The target was a DUF1127 domain-containing protein from Rhodobacterales.

Target sequence: MAQVINFPSATTTSGFGHGLFSAIARAVADYRLFLRTLTELRALNDRELRDLGISRYSIREIAYDSVYGR

Starting nanobody, numbered sequentially along the chain: QVQLQESGGGLEQAGDSLRLSCAASGLTSDVLLMGWFRQAPGKEREFVAYILGDRGVPYYTNSVKGRFTISRDNAKNTVYLQMNSLKPEDTAVYYCARRDRSSYSSDDSSNLYWGQGTQVTVSS

Backbone model:
């Protein structure tokens, strides 16, 4: 059962196709993390943003860079 | 709930280096942001540097870029501030701050925590 289930022979391009699916999965995970971070930064009230020195107008850029930037 | 303990402050000469540490303890959620802020006598508190998100992207105020380096040790829940090329205008009380990510969508409680501060004094 596990050996049969784990056989990737269900796809003729399993090596290449598997790598592509993994890249898509990572991209989806990154995008979900970006949206979560964006939502959390936007939920900060004005007092918290001022205390942290974050402009509400920079939140999208900051969230994007926190996931995709280096 | 979260407690922050700063350490490493002191008296230094201009041009010297100093490293601050801030260890977080208590029941913590995933971190959104952790970093350093400072308040000089007679001035408002200003941000110095913070690390944002899971990948630890650093942000610095302009006056410290190239001189200060922020880093994080996730295993120890600790953030560090390496302060090189110190100037007298860096004299301030340095505060550690931590903002945890919200747990699920049901909470709107603030998860912003501050340390007690550590004095850094730089003589000319």
């Amino acid at each position: 059962m596990a050996q049969v289930i784990n056989f990737p022979s269900a796809t003729t391009t399993s090596g290449f196709g598997h790598g592509l699916f993994s890249a898509i999965a990572r991209a989806v995970a990154d995008y979900r993390l970006f949206l979560r971070t964006l939502t959390e930064l936007r939920a900060l009230n004005d007092r918290e943003l001022r205390d942290l020195g974050i402009s509400r107008y920079s939140i999208r850029e900051i969230a994007y860079d926190s996931v995709y930037g280096r | 709930q979260v407690q922050l303990q700063e350490s490493g402050g002191g008296l230094e000469q201009a041009g010297d280096s100093l490293r601050l540490s801030c260890a977080a303890s208590g029941l913590t959620s995933d971190v959104l942001l952790m970093g350093w802020f400072r308040q000089a006598p007679g001035k408002e508190r200003e941000f110095v540097a913070y690390i944002l998100g899971d990948r630890g992207v650093p942000y610095y105020t302009n006056s410290v870029k190239g001189r200060f380096t922020i880093s994080r040790d996730n295993a120890k829940n600790t953030v560090y501030l390496q302060m090189n090329s110190l100037k007298p205008e860096d004299t301030a009380v340095y505060y550690c701050a931590r903002r945890d990510r919200s747990s699920y969508s049901s909470d709107d409680s603030s998860n912003l925590y501050w340390g007690q501060g550590t004095q850094v004094t730089v003589s000319s």

All structures and changes in binding were predictions, not measurements.

The first trial changed binder leucine 32 to tyrosine in CDR1 and aspartate 54 to isoleucine in CDR2. Computed binding went down. Neither design could be placed reliably on the target, so contacts offered no explanation. The starting nanobody remained the current lead.

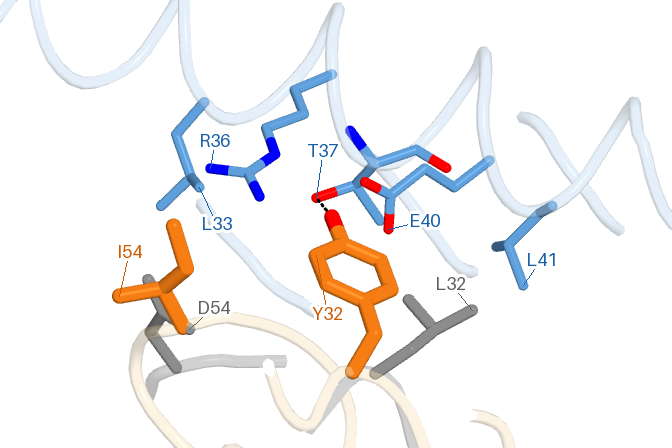
Leucine 32 to tyrosine and aspartate 54 to isoleucine, with old side chains gray, new ones orange, and target residues, including Leu33, Thr37 and Glu40, blue. These views use one predicted model apiece and draw its polar contacts as dashes; the text goes by what most predictions agree on, which may be fewer bonds.

The second trial changed binder leucine 33 to lysine in CDR1 and tyrosine 59 to phenylalanine in CDR2. The pair was inferior by the score and was dropped. It added a charge and removed a hydroxyl, but the binding geometry stayed too uncertain to interpret.

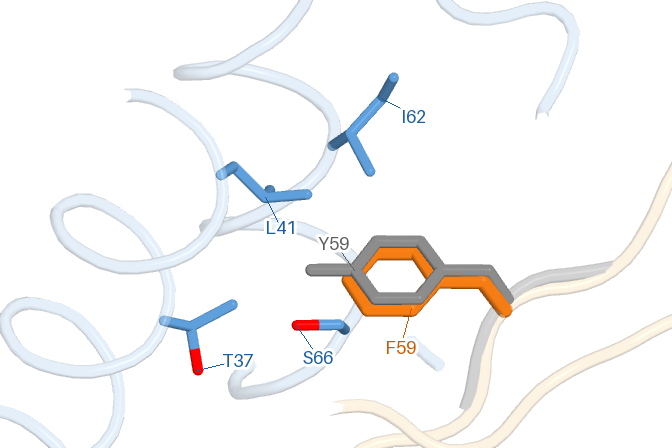
Tyrosine 59 to phenylalanine, with the old binder overlaid on the new pose and target Ile62 and Ser66 shown.

Next, binder valine 57 to leucine in CDR2 left computed binding about level. The slightly longer hydrophobic side chain produced no dependable pose and was not kept.

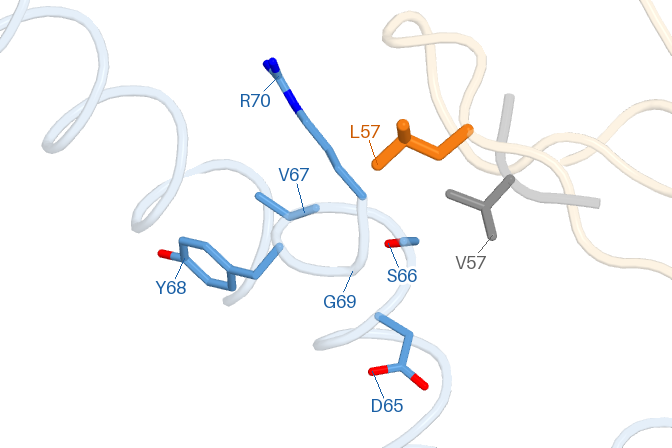
Valine 57 to leucine, with target Asp65 through Arg70.

The fourth trial changed binder arginine 101 to tyrosine in CDR3. Computed binding went up, making this the current lead. A credible pose emerged, with Tyr101 lying against target Arg36, Thr37 and Glu40 and hydrogen bonding to Thr37. A neutral ring with a polar tip probably suited this helix better than arginine, which target Arg36 may have repelled.

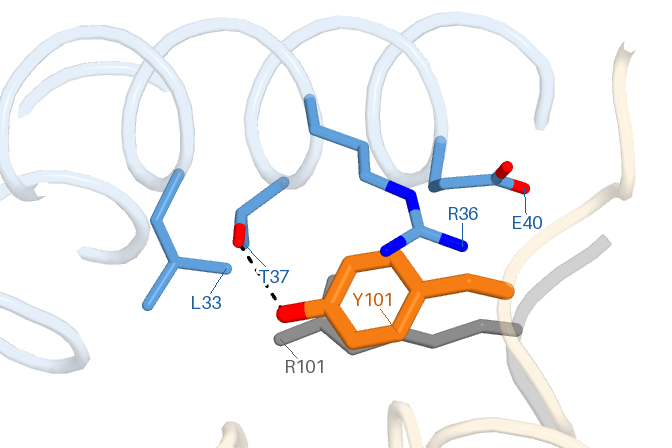
Arginine 101 to tyrosine, with target Arg36, Thr37 and Glu40.

Binder arginine 55 to phenylalanine, in CDR2, was about equal by the score and was set aside. Arg55 had formed a salt bridge with target Asp30, touched Ser66 and Val67, and hydrogen bonded to the Val67 backbone. Phe55 instead rested on target Val67, Tyr68 and Gly69, while contacts elsewhere shifted. New packing may have offset the lost polar bonds.

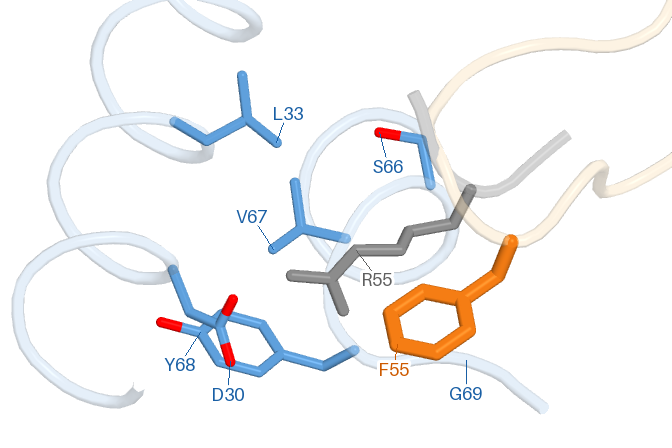
Arginine 55 to phenylalanine, with target Asp30 and Ser66 through Gly69.

The sixth trial changed binder aspartate 54 to glutamate and tyrosine 101 to arginine. Computed binding fell, and the current lead stood. The pose became unreliable again. Since Asp54 had only grazed target Leu33, losing the Tyr101 contacts was the likelier cause.

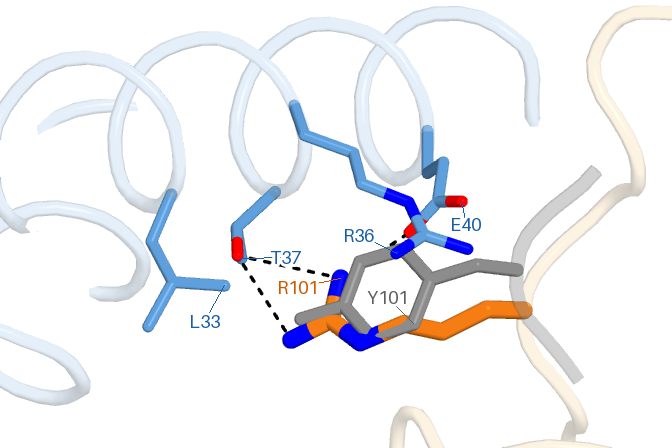
Tyrosine 101 to arginine, with target Arg36, Thr37 and Glu40.

Binder glycine 53 to alanine, paired with aspartate 54 to glutamate, left computed binding essentially unchanged. In CDR2, Ala53 settled against target Ser66, which glycine had only brushed. However, Glu54 found no lasting partner, and binder Arg55 stopped packing against target Val67. Neither substitution was kept.

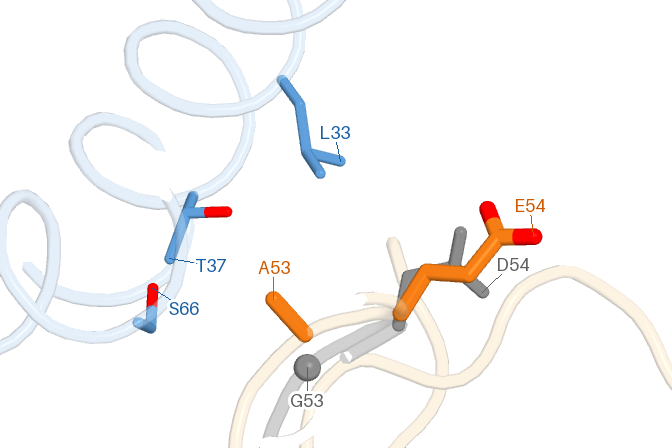
Glycine 53 to alanine and aspartate 54 to glutamate, with target Leu33, Thr37 and Ser66.

The eighth trial, binder aspartate 54 to valine, roughly tied with the current lead and did not replace it. Valine made fuller contact with target Leu33, but binder Arg55 lost its hydrogen bond to the target Val67 backbone, perhaps cancelling the gain.

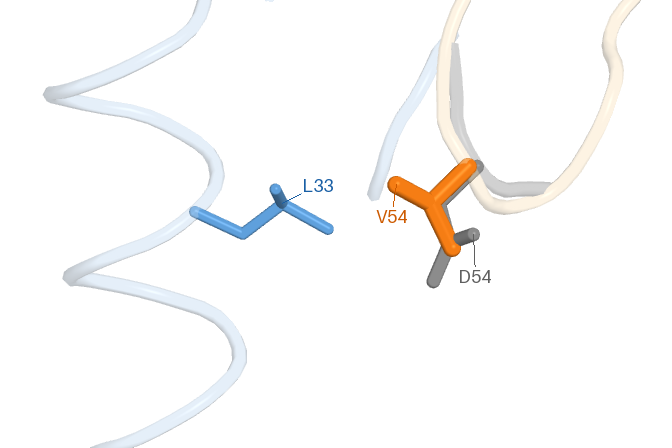
Aspartate 54 to valine, with target Leu33.

The ninth trial changed binder arginine 99 to lysine and serine 102 to histidine in CDR3. The result was superior by the score, and both were carried forward. Position 99 still touched target Leu44, but its salt bridge moved from target Glu48 to Glu40. His102 retained serine's hydrogen bonds to Glu40 and added packing there, while losing a backbone hydrogen bond to target Arg36. Elsewhere, binder Leu32 and Leu52 gained contacts, and binder Leu33 and Phe47 lost some. Closer engagement of target Glu40 may have helped, though neither substitution was isolated.

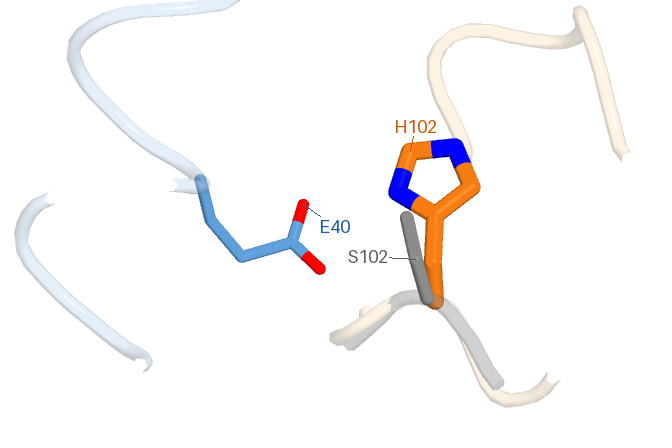
Serine 102 to histidine, with target Glu40.

Changing binder tyrosine 101 to asparagine lowered computed binding, so tyrosine stayed. Asparagine still touched target Arg36 and Glu40 but lost both packing and hydrogen bonding with Thr37, probably because it was too short. The salt bridge from binder Lys99 also moved from target Glu40 to Glu48.

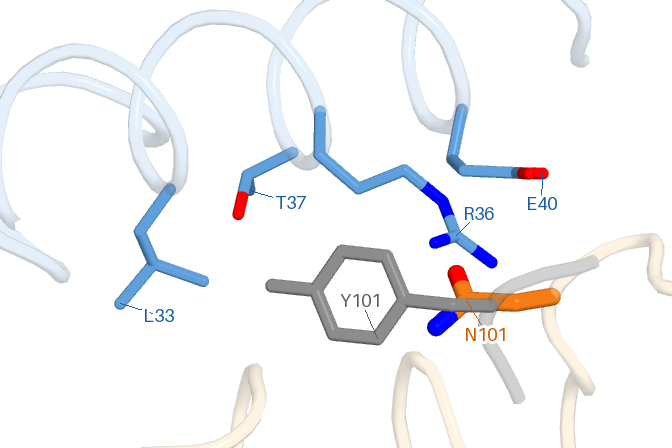
Tyrosine 101 to asparagine, with target Arg36, Thr37 and Glu40.

The eleventh trial, binder arginine 55 to tyrosine, was superior by the score and became the current lead. Arginine had paired with target Asp30 and contacted Val67, but sat near the like charge of target Arg26. Tyr55 hydrogen bonded to target Asp30 and Arg70 and packed against both, as well as Leu33 and Val67. Phenylalanine had also removed the charge, without benefit in an earlier background, which suggested that the hydroxyl mattered.

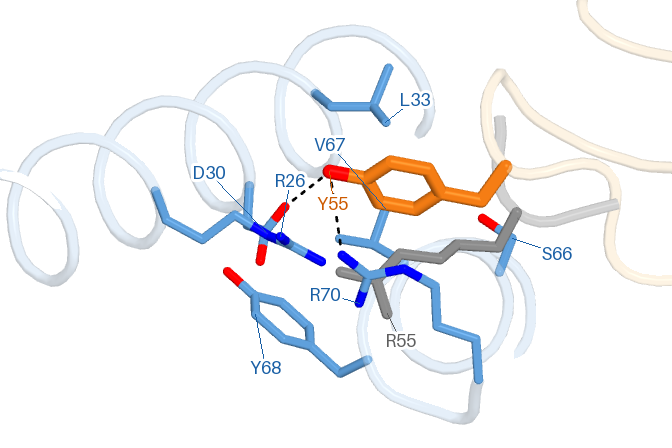
Arginine 55 to tyrosine, with target Arg26, Asp30, Leu33, Val67 and Arg70.

The twelfth trial changed binder tyrosine 55 to asparagine and tyrosine 101 to glutamate. Computed binding went down sharply, and both were rejected. With both rings gone, no reliable pose remained. Glu101 might also have been repelled by target Glu40, but the effects could not be separated.

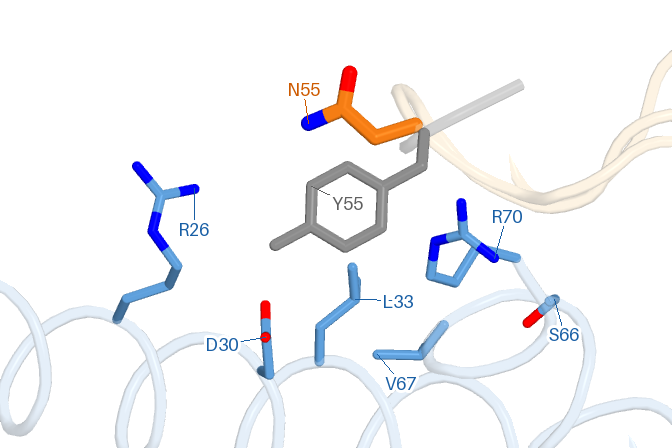
Tyrosine 55 to asparagine, with target Asp30, Leu33, Val67 and Arg70.

Binder histidine 102 to phenylalanine was inferior by the score and was discarded. Histidine had packed and hydrogen bonded with target Glu40, with backbone bonds to Glu40 and, in this comparison, Arg36. Phenylalanine kept only the backbone bond to Glu40, suggesting that the site favored a polar side chain. Binder Tyr55 also lost its bond to target Arg70, and Tyr101 its packing against target Thr37.

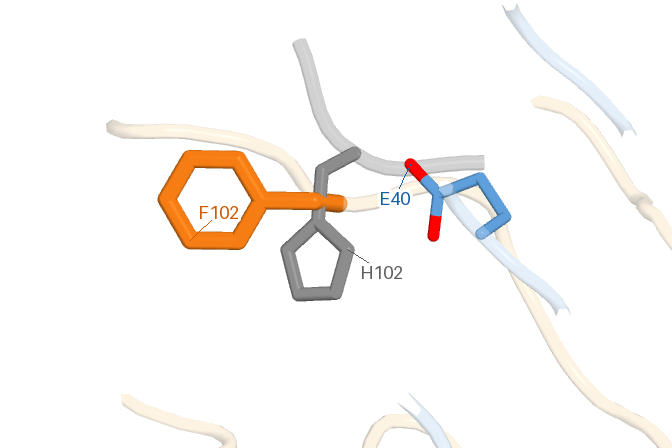
Histidine 102 to phenylalanine, with target Glu40.

The fourteenth trial changed binder histidine 102 to glycine and serine 109 to glycine, both in CDR3. Computed binding declined, leaving the current lead in place. Gly102 likewise kept only the backbone bond to target Glu40, and position 109 had no persistent contact either way. The same Tyr55 and Tyr101 contacts disappeared, as did a salt bridge between binder Asp30 and target Arg36. New contacts from binder Tyr50 and Tyr59 apparently did not compensate.

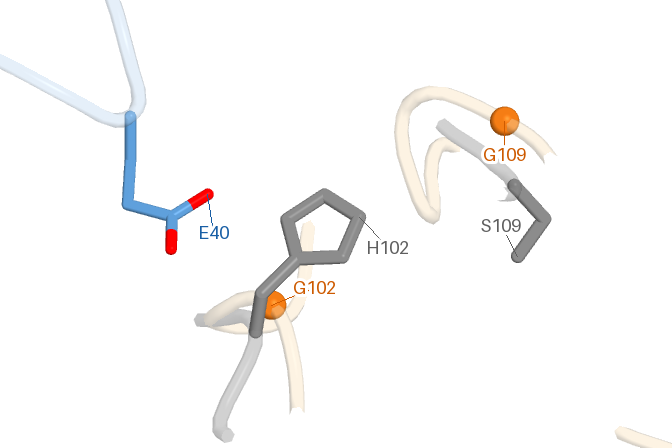
Histidine 102 to glycine and serine 109 to glycine, with target Glu40.

Binder aspartate 54 to leucine, paired with serine 109 to glycine, raised computed binding, and both entered the current lead. Leu54 lay against target Leu33, as aspartate had, while Gly109 made no stable contact and binder Tyr55 lost its bond to target Arg70. Leucine may have matched its hydrophobic neighbor better, but valine had earlier brought no gain, and the contacts did not settle which substitution helped.

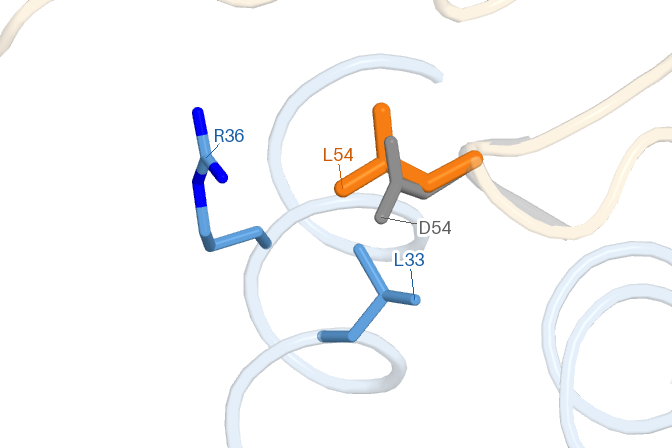
Aspartate 54 to leucine, with target Leu33 and Arg36.

The sixteenth trial changed binder leucine 52 to tryptophan and tyrosine 55 to valine in CDR2. This design was far inferior by the score. Trp52 preserved contact with target Ile62 and Ser66, but Val55 merely skimmed target Ser66, Val67 and Arg70, giving up tyrosine's packing and its bond to target Asp30. Binder Val57 and Tyr59 also lost their respective contacts with target Ser66 and Asp65. Removing Tyr55 was a plausible cause, although tryptophan's bulk could have contributed.

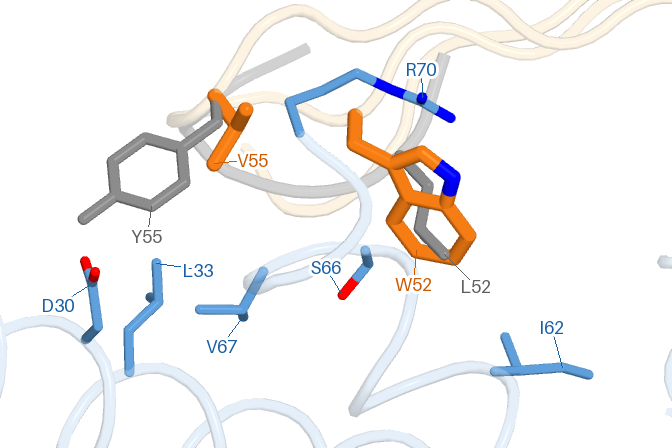
Leucine 52 to tryptophan and tyrosine 55 to valine, with target Asp30, Ile62, Ser66 and Val67.

The best design came from the fifteenth trial and carried Leu54, Tyr55, Lys99, Tyr101, His102 and Gly109. It was far superior to the start by the score, with an interface predicted at moderate confidence.

Final sequence: QVQLQESGGGLEQAGDSLRLSCAASGLTSDVLLMGWFRQAPGKEREFVAYILGLYGVPYYTNSVKGRFTISRDNAKNTVYLQMNSLKPEDTAVYYCARKDYHSYSSDDGSNLYWGQGTQVTVSS

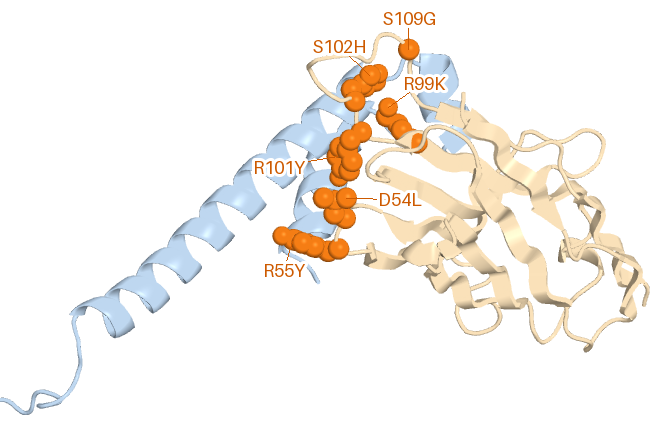
The final complex, with the target pale blue, the binder pale orange, and side chains that differ from the start as orange spheres.

For this target, the predictions favored tyrosines at binder positions 101 and 55, each combining ring packing with hydrogen bonding: one against target Arg36, Thr37 and Glu40, the other against target Asp30, Leu33 and Val67. They also favored a positive Lys99 together with a polar His102 around target Glu40, and a hydrophobic Leu54 beside target Leu33, tested only with Gly109. Unchanged residues supplied further modelled support, notably binder Phe37, Leu112 and Trp114 around target Leu52, and binder Asp30 opposite target Arg36. The predictions disfavored arginine or asparagine at 101, residues without side-chain hydrogen bonding at 102, and especially the paired substitutions that replaced Tyr55 with a small side chain.